# Mutations in a minibinder against Dictyostelia profilin

The target is profilin from Dictyostelia.

Target sequence: MSWQGYVDEQLIGTGLLENAAILSVADGSVWGVKPSDFIKSGEGANIVELYKSPSNAFSKGIVIGGVKYMGIKADERSLYGKKGATGVACAKTNQCIIIGYYNEKQQPGNAALCVEKLADYLIDNGY

Starting minibinder: QSALEELIAQLEDPDPRQFLQAFLAVIEAVKAGDESVSFSMEELLEEIDDLEEYFVEFFGPEGIEPFERIKEYMKQ

Predicted complex (target, then binder):
């Protein structure tokens, strides 16, 4: 399955996320994304940088889709952020970063599990 | 503040503990005028009730007491 295939089928296709992306952990380049304008210029590289010092998610926020999310969980694997009734969940594997955005109609816990489940699958398959 | 830091440190679940420790540090930095923090007190106060609901939903009720004390501290 292609990277865009994972985005379309395993992330967006669940209905648990409104937007999703998969980025290279090396430089934050987009391997798959939906909608196509979800990840703004420079955001991918900044997310990679944020994983180098995850505590910055609390002081600097997590900026995705042009929105600054307040960090609520941040470690070497997971970055979760909140803005009003919406939020983001990010999970890092050996080769990529999976990003999900959920809106007010979706459940934050289910969105995070969706992202984390794909991360586990990719890690188990060497990614 | 010292008592609040101690109350937070006693939480068993590392996830709510990490968040509350970091959030208190952010609030203190904002009060001190630390420009390295990307949030204003106004932004934080606008989000605080929704953030508390999310905190309980995501982490459970552990840490509600120190969370409410941080909210009080924000208004001082």
């Amino acid at each position: 399955m292609s990277w865009q295939g994972y985005v379309d089928e395993q992330l967006i296709g669940t209905g648990l996320l409104e937007n999703a992306a998969i980025l290279s952990v090396a430089d934050g380049s987009v391997w798959g994304v939906k909608p196509s304008d979800f990840i703004k210029s420079g955001e991918g590289a900044n997310i990679v940088e944020l994983y180098k010092s995850p505590s910055n998610a609390f002081s600097k926020g997590i900026v995705i889709g042009g929105v600054k999310y307040m960090g609520i969980k941040a470690d070497e694997r997971s970055l979760y952020g909140k803005k009003g009734a919406t939020g983001v969940a990010c999970a890092k594997t050996n080769q990529c970063i999976i990003i999900g955005y959920y809106n007010e109609k979706q459940q934050p816990g289910n969105a995070a599990l969706c992202v984390e489940k794909l991360a586990d699958y990719l890690i188990d398959n060497g990614y | 503040q010292s008592a609040l830091e101690e109350l937070i440190a006693q939480l068993e679940d590392p996830d709510p503990r990490q968040f509350l420790q970091a959030f208190l540090a952010v609030i203190e930095a904002v009060k001190a005028g630390d420009e390295s923090v990307s949030f204003s007190m106004e932004e934080l106060l606008e989000e605080i009730d929704d953030l508390e609901e999310y905190f309980v939903e995501f982490f459970g009720p552990e840490g509600i007491e120190p969370f409410e004390r941080i909210k009080e501290y924000m208004k001082q």

All structures and effects on binding are computed, not measured.

## Trial 1: A22V, F39L

The binder mutations A22V and F39L give a much poorer predicted binder than the starting design, which remains the baseline. Binder loop residue F39 lies against target S59, K60, G61, K68 and M70, whereas leucine reaches only S59 and K68. Binder position 22, in helix 2, still meets target F58, so the loop change is the likelier cause.

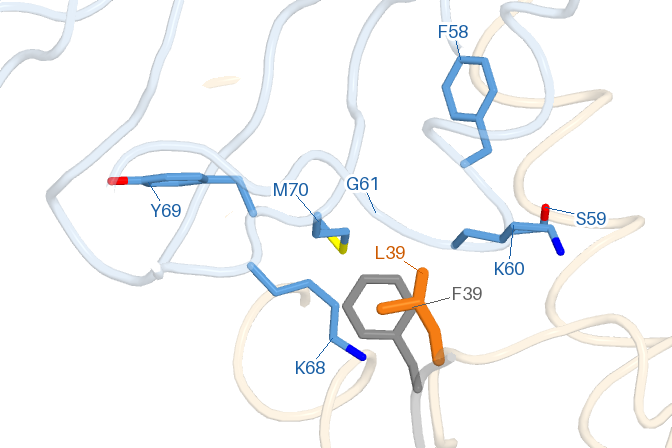
F39L, with the old side chain gray, the new one orange and target residues, including S59, K68 and M70, blue. The close-ups each come from a single predicted structure, whose polar contacts are dashed; the description keeps to bonds found in a majority of the models.

## Trial 2: A22V, L44M, Y54F, F58L

Together, A22V, L44M, Y54F and F58L fall far behind in the prediction. Binder V22 and M44 keep their partners, but in helix 3, position 54 loses target P108, and position 58 loses target Y80 and G109. Binder Q18 also disengages, so the damage may be spread over both helices.

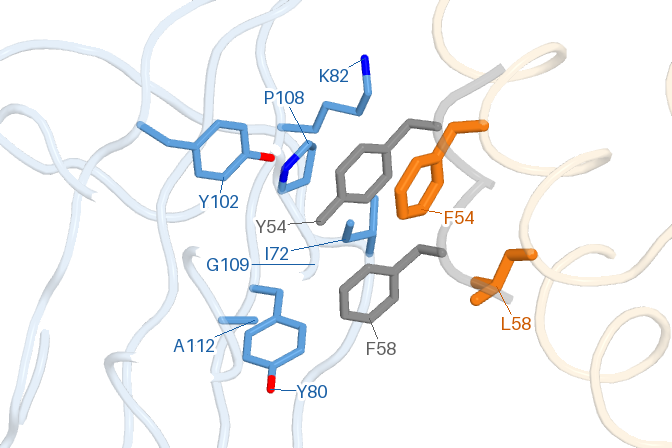
Y54F and F58L beside target I72, Y80, K82, P108 and G109.

## Trial 3: Q18N, F39I

Q18N with F39I is predicted to diminish binding. Asparagine, a methylene shorter than glutamine, gives up both the contact with target F58 and the hydrogen bond to the target A74 backbone. Isoleucine retains only target S59 and K60. Either loss could contribute.

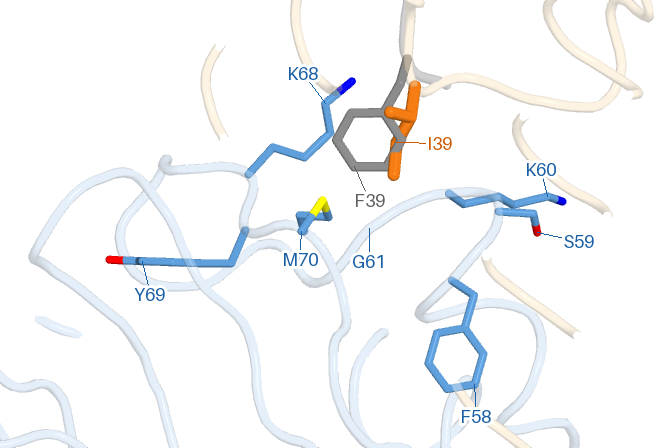
F39I near target S59, K60, K68 and M70.

## Trial 4: A22L, L51A

A22L and L51A come out about level with the baseline in the prediction and are not kept. Binder L22 adds target S55 to its contact with target F58, while A51 in helix 3 only grazes target M70. A gain may offset a loss, or both may matter little.

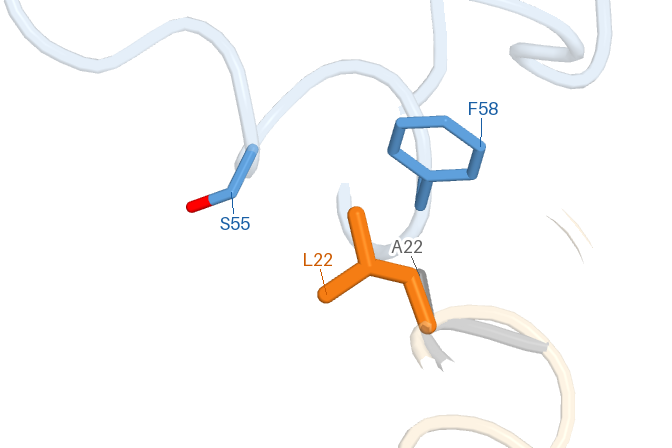
A22L with target S55 and F58.

## Trial 5: F39L, L44I, E47W, D50H

The combination of F39L, L44I, E47W and D50H strongly underperforms in silico. Binder L39 holds only target S59, and I44 leaves target M70. Tryptophan spreads over target Y69, M70 and K83 but lacks glutamate's hydrogen bond to the target G84 backbone, while histidine rests against G84. The added packing apparently cannot replace what is lost.

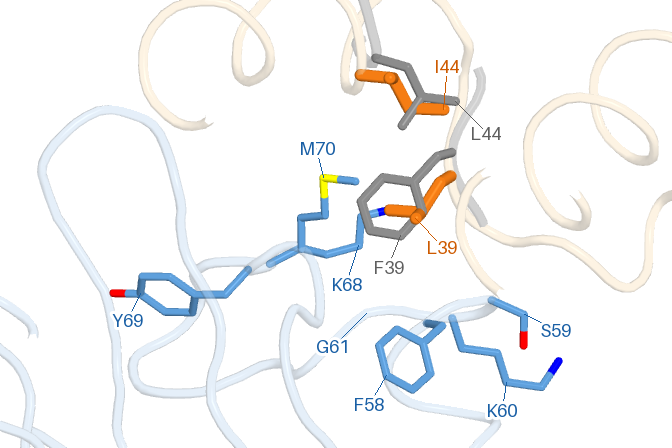
F39L and L44I near target S59, K68 and M70.

## Trial 6: D15W, A22I, F23I, E43D

D15W, A22I, F23I and E43D are predicted to diminish binding sharply. Tryptophan cannot continue the salt bridge to target K73, and the shorter aspartate loses the one to target K68. Binder I23 drops a marginal contact with target M70. Binder I22 stays on target F58 while Q18 and F19 come off it, suggesting that helix 2 sits less well.

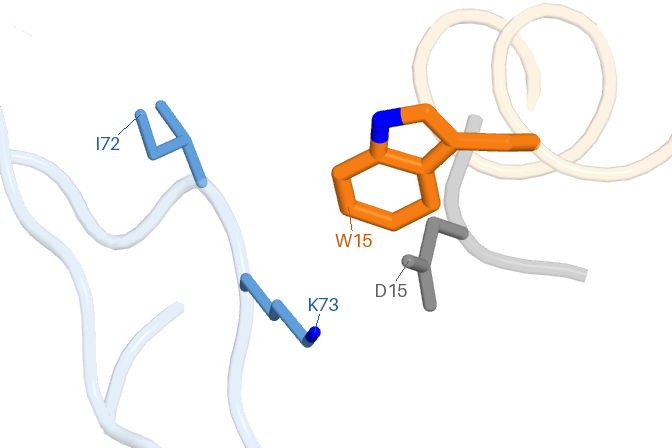
D15W beside target I72 and K73.

## Trial 7: A22G, S38F

With A22G and S38F, the design is a poorer predicted binder. Binder loop position 38 keeps its hydrogen bonds to target S59 and K68, which use its backbone. Glycine removes the methyl group that rested on target F58 and may also destabilize helix 2.

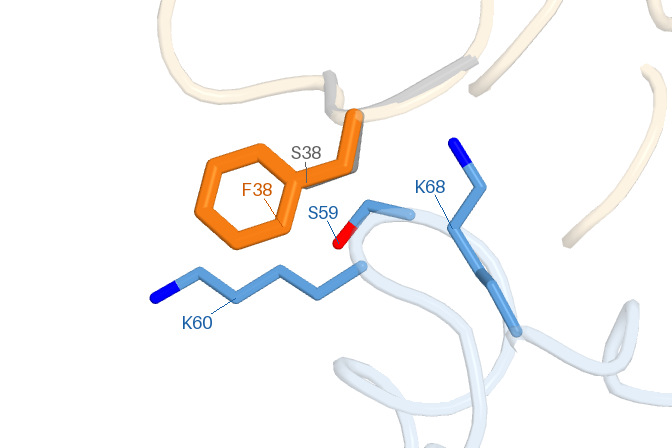
S38F with target S59, K60 and K68.

## Trial 8: F19M, S38D, E47S, D50E

The variant carrying F19M, S38D, E47S and D50E comes out behind in the prediction. Methionine in helix 2 keeps target I72 but loses target F58 and G71, and serine no longer reaches target K83 or G84. These losses seem the likelier cause, since binder D38 preserves its contacts and E50 settles against target G84.

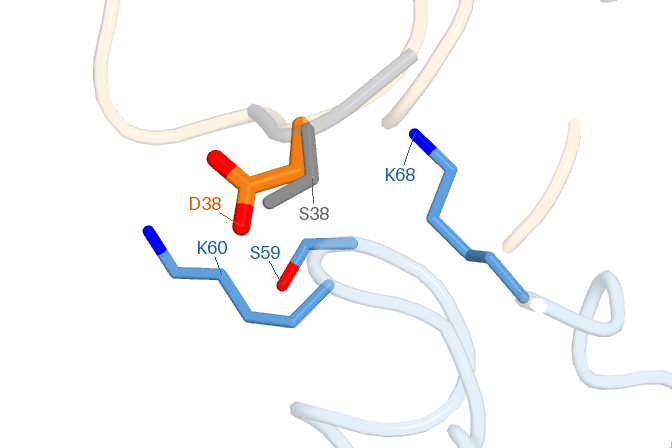
S38D with target S59, K60 and K68.

## Trial 9: V37I, F39M

V37I and F39M underperform in silico. Binder I37 sits more firmly on target S59, but M39 contacts only target K68. A flexible chain appears to be a poor substitute for the broad aromatic ring in this loop.

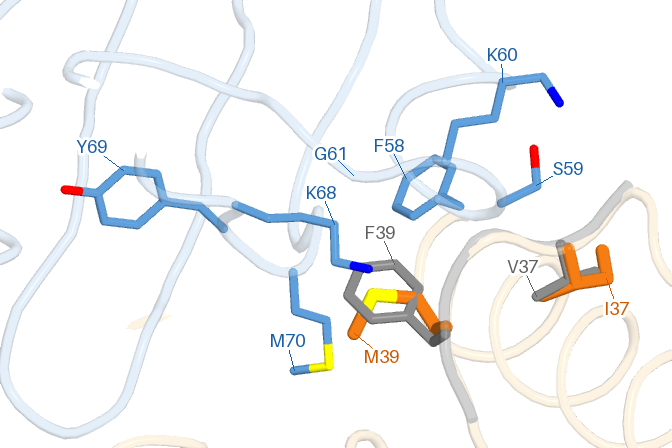
F39M and V37I near target S59, G61, K68 and M70.

## Trial 10: A22G, L44Y

Pairing A22G with L44Y yields a poorer predicted binder. Tyrosine keeps target M70 and adds a hydrogen bond to the target F58 backbone. However, binder G22 only brushes that phenylalanine, Q18 leaves it, and F39 loses target S59, which may outweigh the new bond.

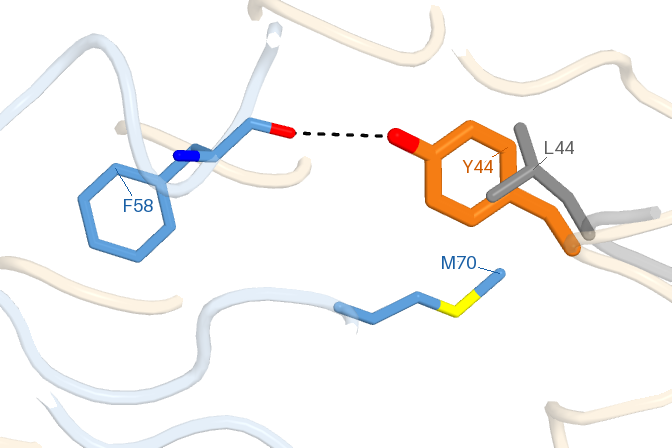
L44Y beside target F58 and M70.

## Trial 11: F59D, K75N

F59D and K75N are predicted to boost binding, and both enter the baseline. Binder F59 in helix 3 only grazed target I72, and neither D59 nor N75 in helix 4 makes a lasting target contact. Packing of binder D15 on target K73 and of binder L44 on target M70 is lost. The contacts do not explain the gain.

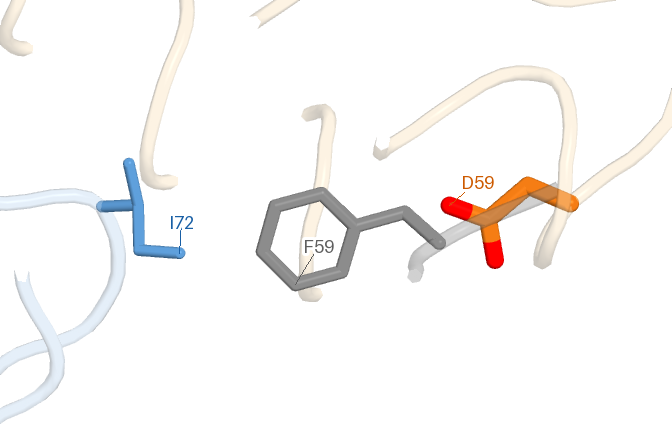
F59D near target I72.

## Trial 12: E43F, E47M

Against the new baseline, E43F and E47M come out far behind in the prediction. Both new helix 3 side chains lie against target M70, but the salt bridge to target K68 and the hydrogen bond to target G84 disappear. This lysine-rich surface seems to prefer acidic partners to extra hydrophobic bulk.

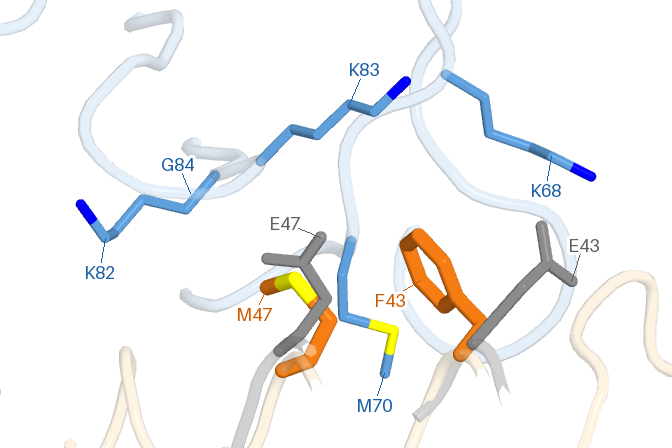
E43F and E47M with target K68, M70, K82, K83 and G84.

## Trial 13: E6R, G63L

E6R and G63L outperform the baseline in silico and are carried forward. These positions, in helices 1 and 4, have no persistent target contact before or after, and binder V26 loses target F58. Replacing a helical glycine might steady the fold, but the interface offers no explanation.

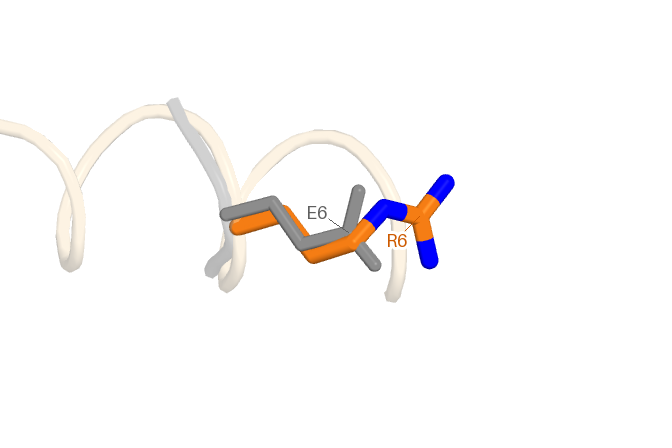
E6R, with no target residue near enough to draw.

## Trial 14: Q1N, E57G, E62H, I64R

Adding Q1N, E57G, E62H and I64R makes a better predicted binder, which becomes the baseline. The mutations lie at the N terminus and in helices 3 and 4. Neither the old nor the new residues engage the target consistently, leaving the improvement unexplained.

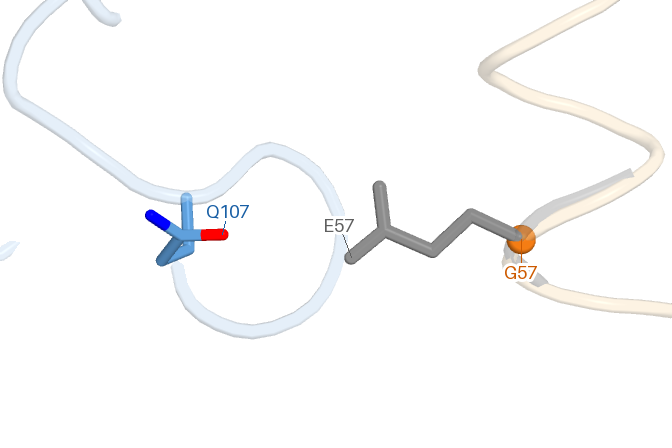
E57G near target Q107.

## Trial 15: Q18Y, F39I

Q18Y with F39I greatly underperforms in silico. In the baseline, binder Q18 engages target F58 and A74, and F39 covers target S59, G61, K68 and M70. The variant cannot be placed reliably on the target, so its contacts cannot be interpreted.

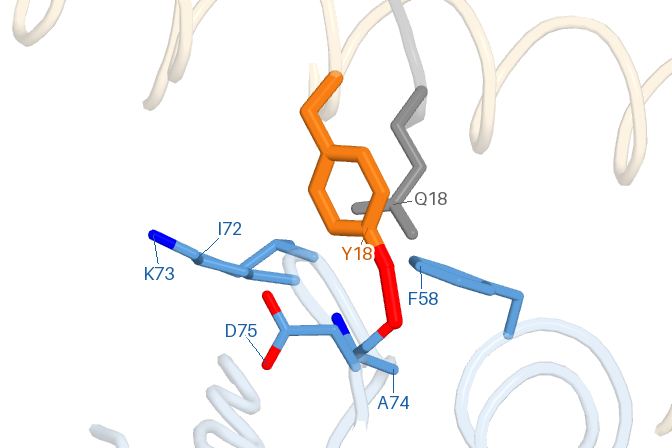
Q18Y near target F58, K73 and A74.

## Trial 16: S38G, F55A

S38G and F55A are predicted to diminish binding. Glycine preserves the loop's backbone hydrogen bonds but has no side chain to lay against target K60. In helix 3, alanine loses the ring's contact with target I72. Reduced packing at either site may be responsible.

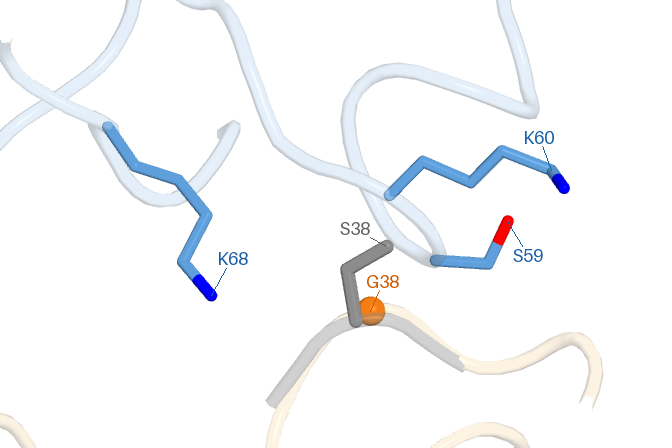
S38G with target S59, K60 and K68.

## Trial 17: F39N, D50A

F39N and D50A leave the design behind the baseline in the prediction. Binder A50 still meets target G84, whereas the small, polar N39 only skims target K68 and M70. Loss of the ring is again the likelier cause, despite new hydrogen bonds from binder S38.

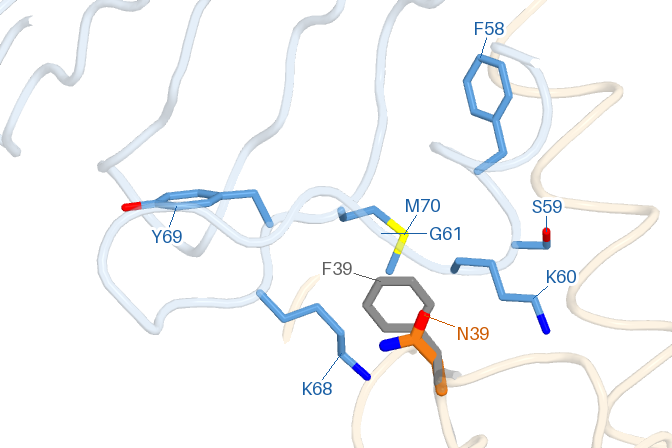
F39N near target S59, G61, K68 and M70.

## The final design and what the predictions favor

The best design comes from trial 14 and is a far better predicted binder than the start. It carries Q1N, E6R, E57G, F59D, E62H, G63L, I64R and K75N.

Final sequence: NSALERLIAQLEDPDPRQFLQAFLAVIEAVKAGDESVSFSMEELLEEIDDLEEYFVGFDGPHLREPFERIKEYMNQ

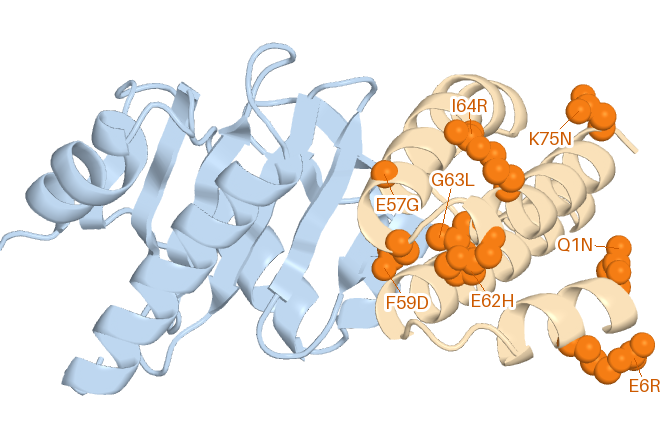
The final complex, with the target pale blue, the binder pale orange and side chains that differ from the start as orange spheres.

The predictions favor preserving the interface, as every gain comes from grouped mutations outside its main contacts. On this target they favor aromatic side chains over the patch around target F58, M70 and I72, supplied by binder F19, F39, Y54 and F55. The case is strongest for F39: every variant replacing it fares worse, although none changes it alone.

Around that patch, the favored binder has Q18 to reach the target A74 backbone, acidic D15 and E43 opposite target K73 and K68, and E47 to bond with target G84. Binder position 38 supplies backbone hydrogen bonds, and position 22 offers alanine, or possibly leucine, to target F58. The predictions argue against glycine or β-branched residues at binder position 22, against shortening the polar contacts, and against exchanging these acids for hydrophobic residues, though each lesson is inferred from combined mutations.